# Design review of a minibinder for a plant U-box protein

Target, a U-box domain-containing protein from Mesangiospermae (possibly one domain of it): MLTSLAVVEVNKATIGAYPYAIRALVSLLRDGKSREQKEAATALYTICLFPDNRRRAVECGVVSILIRIAESGLERAVEVLGLLAKCKEGREEMERFNGCVGILVRVLENGSSRGVQYALLTLNLLCSYSERMRVEAKNEGALAICVGLVEDDNERIGKNASNLVQILSGNQSMR

Starting minibinder, 74 residues: MAEYGLALQREWRKLGLSSKEARELAKEVYILWQSSAEMEDEGVEDLTKEKIEKRIAQRRPAFAKEFDELMAAA

Here is the predicted structure of the unmutated complex.
């Protein structure tokens, strides 16, 4: 008989790996009305806080859907993208989506503090692993925007903006 | 919340889950959602699996009861 701790770990893995749980959330994101999309994105954000579920979500094809929803203005989708960018498969799908970087840079310009925070996380991850993404981010004007964000009152925004400035500038380590 | 929970359960029943299975999954998502909402002010870089699991374990009794009450009222 399973212990309560073992049942809790199995249940979390079962939710993420349960054959259809993530697929149902993706279906609501794709086909739902605005409120259903927001609620599905919130549930997916919660599930993707657990690293094991990030790749599973990417495998269900959710990245392109989230980018389109982020473009329409739903910032919770940017938050999910930030979590998915922590895994290789998620970054690869974002790189494959033409215009993803541009959409993220517009969130840096126009988003709430939380949206900006997650857009910076996503861009840092993409640009850390891909020269093409660094070039595209520079072409979209991310460098100048991030320079302005370095002094932001939010400490996480300032730190991540400074890091992205370093990545995009190609600055060498201090000598 | 009732509309969101019913939409998820409907999708899971379409995929072959029983009504009981779909309801239990909806409860687990509710517990995860409510527990993570209490941690919203923490940055994602500071959230570890261990911190999230601890909050879920601490909050499960209260949120499970809330969910059951929500379903009974619906």
């Amino acid at each position: 008989m399973l212990t309560s701790l073992a049942v809790v770990e199995v249940n979390k893995a079962t939710i993420g790996a349960y054959p259809y749980a993530i697929r149902a959330l993706v279906s609501l994101l794709r086909d739902g009305k605005s409120r259903e999309q927001k609620e599905a994105a919130t549930a997916l954000y919660t599930i993707c806080l657990f690293p094991d579920n990030r790749r599973r979500a990417v495998e269900c094809g959710v990245v392109s859907i989230l980018i389109r929803i982020a473009e329409s203005g739903l910032e919770r989708a940017v938050e999910v993208l930030g979590l998915l960018a922590k895994c290789k498969e998620g970054r690869e799908e974002m790189e494959r989506f033409n215009g993803c970087v541009g959409i993220l840079v517009r969130v840096l310009e126009n988003g709430s503090s939380r949206g900006v925070q997650y857009a910076l996380l996503t861009l840092n991850l993409l640009c850390s692993y891909s020269e093409r993404m660094r070039v595209e981010a520079k072409n979209e004007g991310a460098l100048a925007i991030c320079v302005g964000l370095v002094e932001d009152d939010n400490e996480r925004i300032g730190k991540n903006a400074s890091n992205l400035v370093q990545i995009l500038s190609g600055n060498q380590s201090m000598r | 919340m009732a509309e969101y929970g019913l939409a998820l359960q409907r999708e899971w029943r379409k995929l072959g889950l029983s009504s009981k299975e779909a309801r239990e999954l909806a409860k687990e998502v509710y517990i995860l959602w409510q527990s993570s909402a209490e941690m919203e002010d923490e940055g994602v870089e500071d959230l570890t699996k261990e911190k999230i699991e601890k909050r879920i374990a601490q909050r499960r009794p209260a949120f499970a009861k809330e969910f059951d009450e929500l379903m009974a009222a619906a």

The site on the target was mostly helical. It included a largely nonpolar stretch from Tyr20 to Leu28, a helix bearing Glu39, Ala43 and Thr46, and a patch formed by Leu49, Phe50 and Pro51, with Arg114 and Arg156 adding positive charge. All structures and outcomes described here were computed, and none was measured experimentally. Each candidate was made from, and compared with, the best design so far, called the parent sequence.

## The Phe50 patch and the binder's first two helices

The first candidate put phenylalanine in place of Ile52, which lay in the binder's third helix against the target's Leu49 and Phe50. With this mutation, the binder was expected to bind less tightly, and the parent sequence was kept. No reliable bound arrangement emerged, but a rigid aromatic ring may have been too bulky for the space.

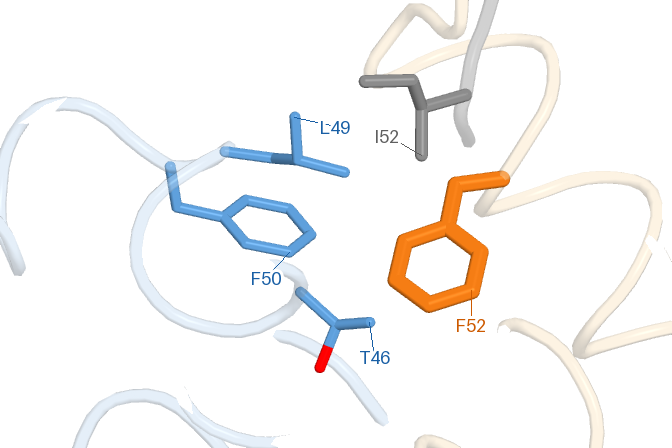
Phenylalanine (orange) in place of the binder's Ile52 (gray), with the target's Thr46, Leu49 and Phe50 in blue. Dashes in these pictures mark polar contacts in a single prediction; the description keeps to bonds found in a majority of the models.

In the binder's first helix, phenylalanine was tried in place of Tyr4, which touched the target's Glu39. Next to the parent sequence, this variant was predicted to bind about equally well, and it was not adopted. The ring, now without its hydroxyl, met the target's Leu28, Glu39, Ala40 and Ala43, though the broader contact brought no evident benefit.

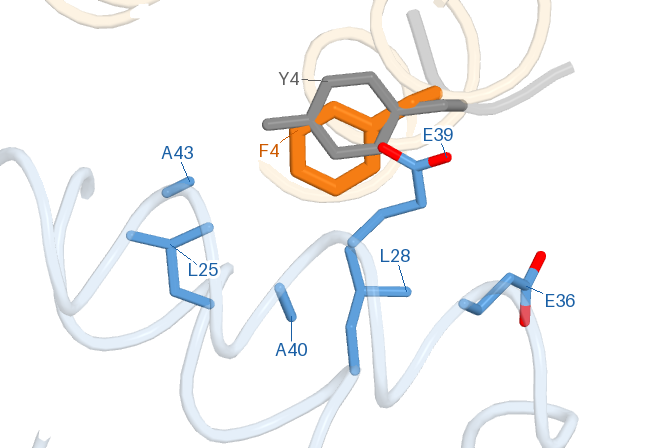
Phenylalanine in place of the binder's Tyr4, with target residues including Leu28, Glu39, Ala40 and Ala43.

Further along that helix, lysine went in place of Ala7, which only grazed the target's Glu36. So mutated, the binder was modelled to bind less strongly, and the candidate was dropped. Lysine could in principle pair with glutamate, but the complex was too uncertain to show such a pair or to explain the decline.

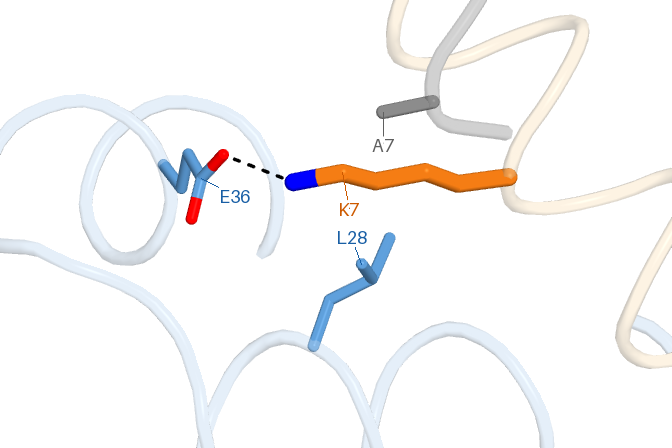
Lysine in place of the binder's Ala7, with the target's Leu28 and Glu36.

The next mutation put arginine in place of Glu53, a third-helix residue in faint contact with the target's Phe50. With arginine there, binding was expected to be looser, so glutamate stayed. The variant could not be placed with confidence, leaving both the reversed charge and the added length as possible causes.

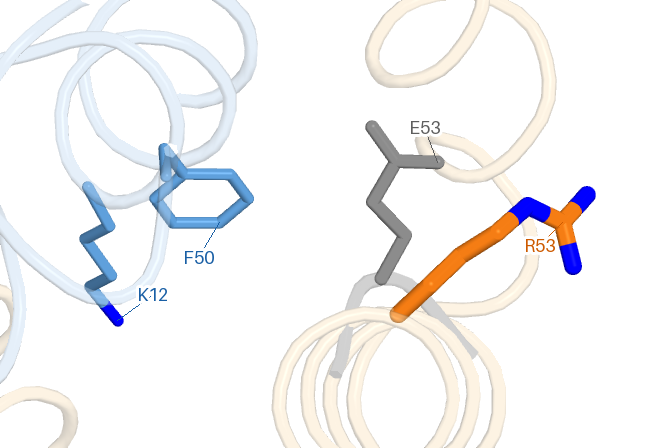
Arginine in place of the binder's Glu53, with the target's Lys12 and Phe50.

On the binder's second helix, isoleucine was tried in place of Glu28, which rested against the target's Ile15. Compared with the parent sequence, the variant was predicted to bind worse and was set aside. Its contacts were unresolved, but a branched nonpolar side chain may have suited this spot less well than a flexible, charged one.

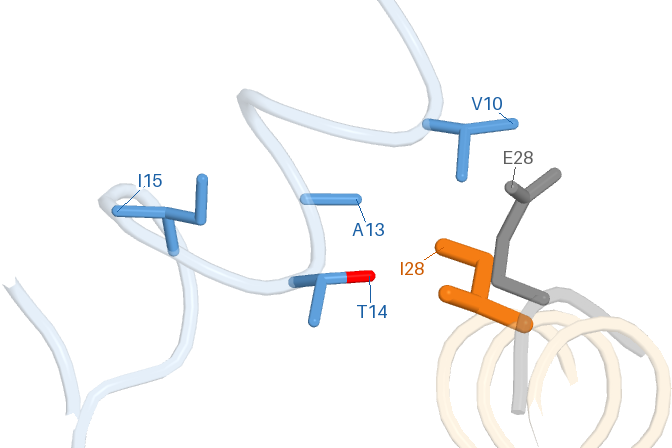
Isoleucine in place of the binder's Glu28, with the target's Val10, Ala13, Thr14 and Ile15.

Another candidate carried tyrosine in place of Leu8, which reached from the first helix to the target's Leu25 and Leu28. This change weakened the computed binding, and leucine was retained. There was no dependable structure to inspect, although a large ring with a polar tip plausibly fitted poorly against those leucines.

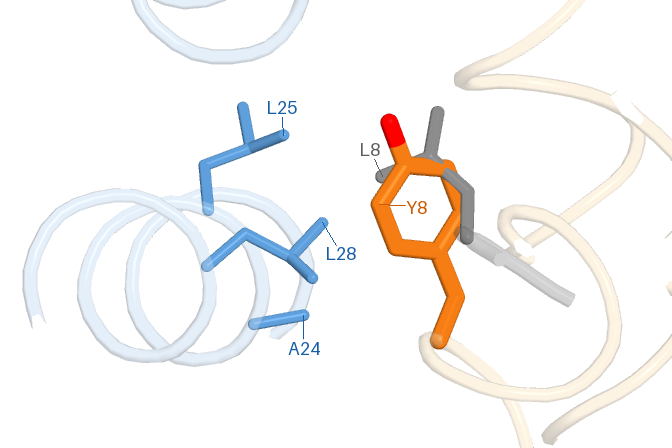
Tyrosine in place of the binder's Leu8, with the target's Ala24, Leu25 and Leu28.

## Around the target's Thr46 and Arg114

Two mutations came together next: valine in place of Ser36 in the second helix, and glutamate in place of Lys49 in the third. The serine had hydrogen-bonded to the target's Thr46, and the lysine had lain against its Phe50. With both mutations, the binder was expected to bind far more tightly, and this candidate became the parent sequence.

The binder's Val36 sat against the target's Thr46 and Leu49, while its Glu49 touched Phe50 and Pro51. Elsewhere, the binder's Glu21 gained contact with the target's Leu5. Nonpolar packing at position 36 may have been worth more than the hydrogen bond, but neither mutation was tested alone, so the credit belonged to the pair.

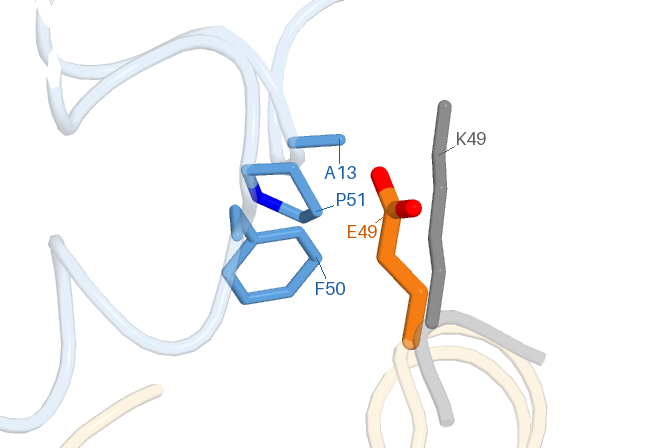
Glutamate in place of the binder's Lys49, with the target's Ala13, Phe50 and Pro51.

Phenylalanine then went in place of Glu40, a second-helix residue that hydrogen-bonded to the target's Tyr45 and formed a salt bridge with its Arg114. Next to the parent sequence, this variant was predicted to bind far worse, and it was discarded. No trustworthy complex was obtained. The likely cost was the carboxylate, whose polar interactions a phenyl ring could not reproduce.

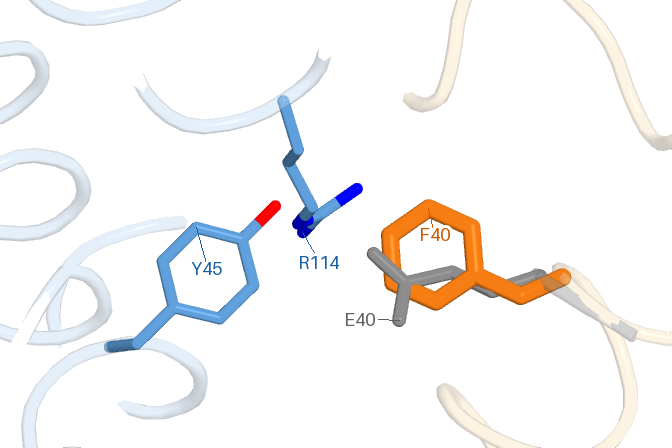
Phenylalanine in place of the binder's Glu40, laid onto the earlier design's pose, with the target's Tyr45 and Arg114.

## The nonpolar surfaces at the target's Leu28 and Leu49

One candidate combined methionine in place of Leu8 with phenylalanine in place of Leu47. The binder's Leu8 touched the target's Leu25 and Leu28, while its Leu47, in a loop, just brushed the target's Leu49. Mutated this way, the binder was modelled to bind about as strongly as before, and the parent sequence stood.

Methionine kept the same partners and the new ring settled against the target's Leu49, but the binder's Glu21 lost Leu5 and its Glu40 lost the hydrogen bond to Tyr45. Gains and losses may have cancelled, or both mutations may have mattered little.

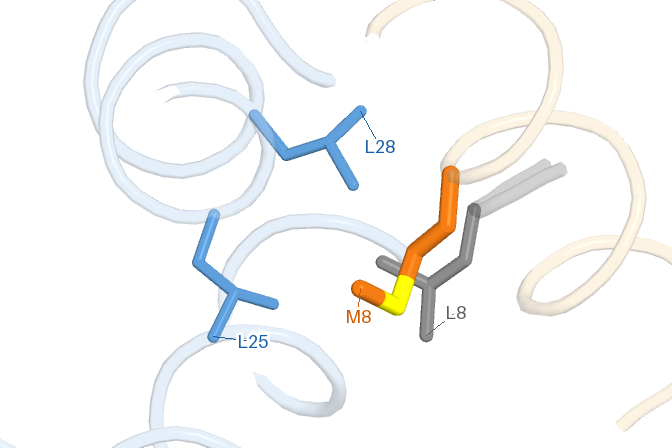
Methionine in place of the binder's Leu8, with the target's Leu25 and Leu28.

Tryptophan was next tried in place of the binder's Ile52, still seated against the target's Leu49 and Phe50. With tryptophan, the binder was expected to bind far less tightly, so isoleucine remained. The bound geometry was uncertain, but together with the phenylalanine result this suggested little room for an aromatic ring.

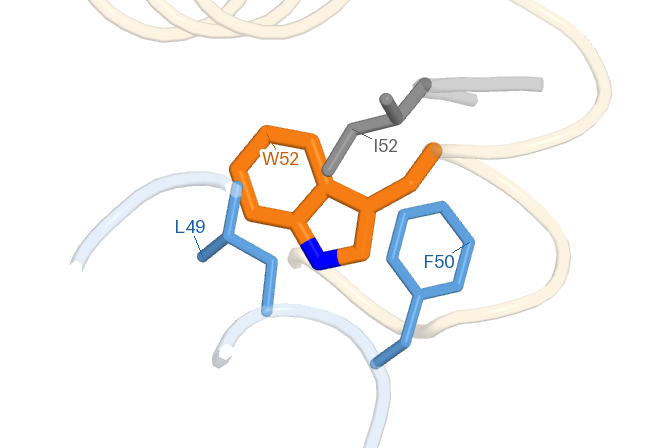
Tryptophan in place of the binder's Ile52, with the target's Leu49 and Phe50.

Phenylalanine in place of the binder's Tyr4 came up again, now in a parent sequence whose tyrosine touched the target's Glu39 and Ala43. Against that parent, the variant was predicted to bind far better, and it was carried forward. The ring met the target's Leu28, Glu39, Ala40 and Ala43, while the binder's Glu21 lost contact with Leu5.

Removing the hydroxyl may have made the ring easier to bury. Yet the same mutation had earlier made the same contacts without a gain, so contacts alone did not explain the result. Its value apparently depended on one or both of the mutations at binder positions 36 and 49.

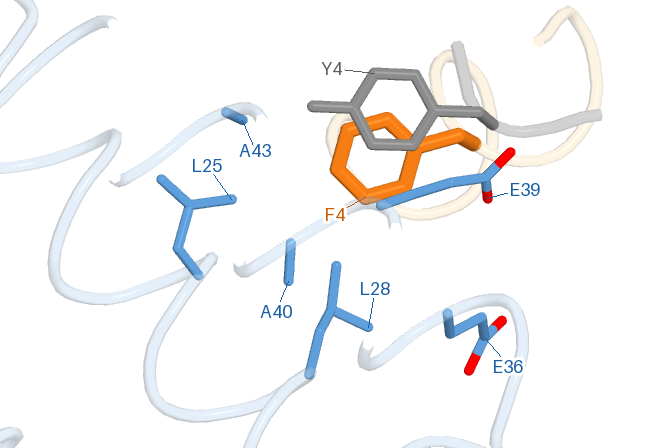
Phenylalanine in place of the binder's Tyr4, with the target's Leu25, Leu28, Glu36, Glu39, Ala40 and Ala43.

## From the target's Glu39 to Pro51, and Arg114

The following candidate had asparagine in place of Trp33 and alanine in place of Glu53. From the binder's second helix, the tryptophan had covered the target's Glu39, Thr42 and Ala43, while the glutamate had leaned on Phe50. With these changes, computed binding was far weaker, and neither was kept.

Asparagine reached only Ala43, and alanine made no lasting target contact. The binder's Leu32 and Glu49 also lost the target's Ile47 and Pro51, respectively, and its Glu45 lost a salt bridge to Arg156. Shrinking both side chains probably removed too much packing surface, though their shares could not be separated.

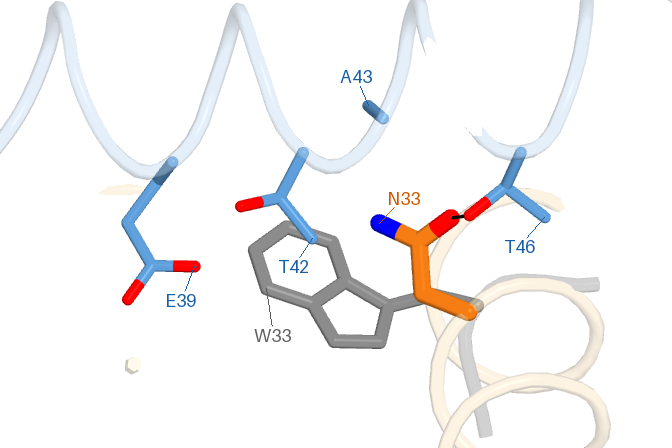
Asparagine in place of the binder's Trp33, with the target's Glu39, Thr42, Ala43 and Thr46.

Isoleucine was then put in place of the binder's Glu49, which touched the target's Phe50 and Pro51. With this mutation, the binder was expected to bind less tightly, and glutamate stayed. Isoleucine kept both partners, but the salt bridge from the binder's Glu45 to the target's Arg156 disappeared. The local contacts did not explain the decline, and extra hydrophobicity evidently offered no advantage.

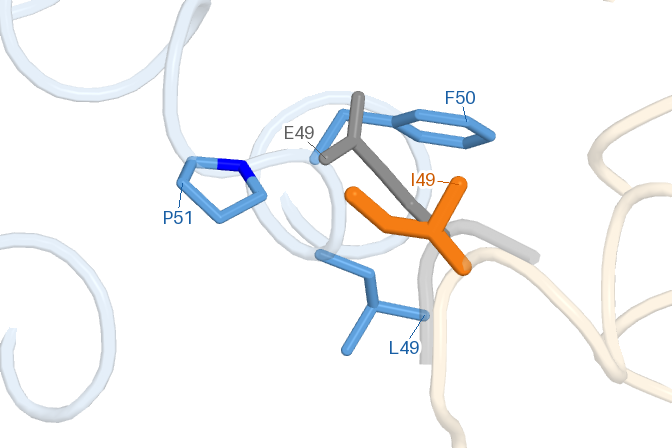
Isoleucine in place of the binder's Glu49, with the target's Leu49, Phe50 and Pro51.

Lysine in place of the binder's Glu40 changed the residue paired with the target's Tyr45 and Arg114. Next to the parent sequence, this variant was predicted to bind worse and was not retained. It brought a positive charge close to Arg114, and the binder's Glu45 again lost its bridge to Arg156. Repulsion probably contributed, and both substitutions at position 40 pointed to a preference for an acidic side chain.

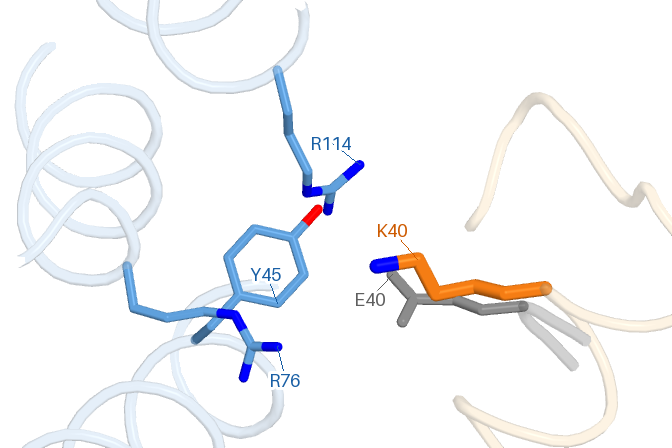
Lysine in place of the binder's Glu40, with the target's Tyr45, Arg76 and Arg114.

## Along the target's Tyr20 helix

Valine in place of the binder's Leu15 was combined with leucine in place of its Ile52. Leu15, in the first helix, had touched the target's Arg23, and Ile52 had touched Leu49 and Phe50. So mutated, the binder was modelled to bind less strongly, and the parent sequence stood.

Valine made no consistent target contact, whereas Leu52 kept both partners and the binder's Leu47 gained contact with the target's Leu49. Valine's shorter reach was a plausible cause, but the altered shape at position 52 could not be excluded.

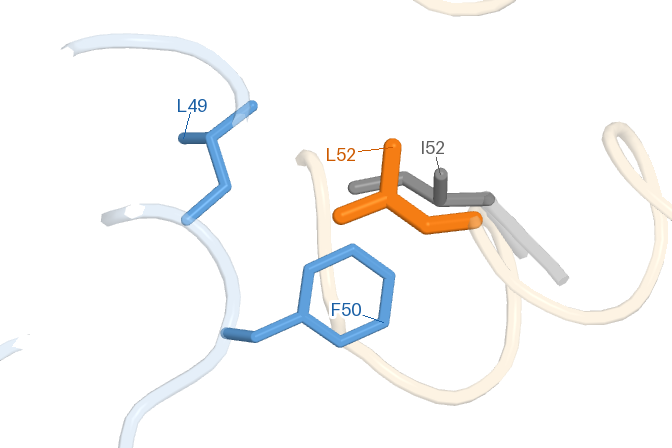
Leucine in place of the binder's Ile52, with the target's Leu49 and Phe50.

Leucine also went in place of Trp12, a first-helix residue that lay against the target's Tyr20, Ala21 and Ala24 and hydrogen-bonded to the Tyr20 backbone. With leucine, the binder was expected to bind more tightly, and the mutation was adopted.

Leucine retained only the packing with Tyr20 and Ala24, while the binder's Phe4 gained the target's Leu25. The binder's Leu8 lost Leu28, its Glu11 lost a hydrogen bond to Ser27, and its Glu45 lost the bridge to Arg156. The smaller side chain may have let the helix seat better, but the contacts did not readily explain the gain.

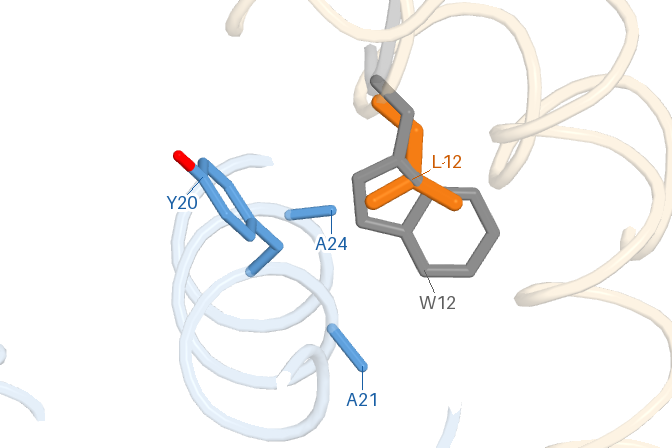
Leucine in place of the binder's Trp12, with the target's Tyr20, Ala21 and Ala24.

## The whole interface

That candidate was the best overall, carrying Phe4, Leu12, Val36 and Glu49. It was predicted to bind far better than the starting design, through a confidently modelled interface.

Final sequence: MAEFGLALQRELRKLGLSSKEARELAKEVYILWQSVAEMEDEGVEDLTEEKIEKRIAQRRPAFAKEFDELMAAA

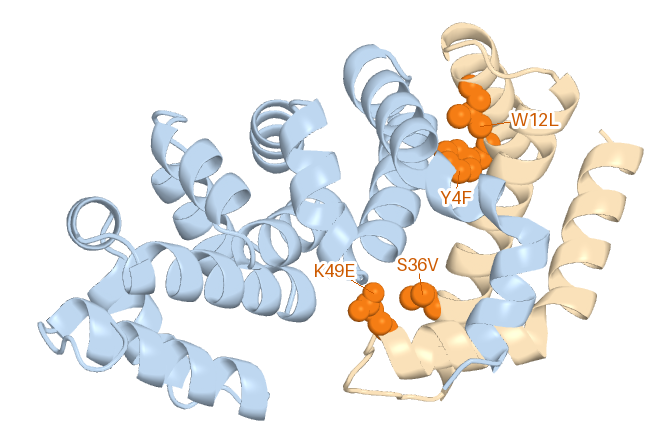
The final complex, with the target pale blue, the binder pale orange and the side chains that differ from the start as orange spheres.

On the binder's first helix, the predictions favored nonpolar side chains: phenylalanine at 4 against the target's Leu25, Ala40 and Ala43, and leucines at 8, 12 and 15 along the Tyr20 helix. Phe4 helped only once Val36 and Glu49 were present, so a neutral mutation could merit retesting after other changes.

Elsewhere, they favored a binder with bulky Trp33 over the target's Thr42 and Ala43, compact Val36 beside Thr46, and aliphatic Ile52 against Leu49 and Phe50. The binder's Leu32 shared this surface but was never varied. Glutamate was preferred at binder position 40, facing Tyr45 and Arg114, and at 49 and 53 beside Phe50. The salt bridge to the target's Arg156 appeared dispensable.

The predictions disfavored aromatic rings at binder positions 40 and 52, tyrosine at 8, positive charges at 7, 40 and 53, and isoleucine at 28 or 49. Shortening Trp33, Glu53 or Leu15 also looked risky, although that evidence came only from paired mutations.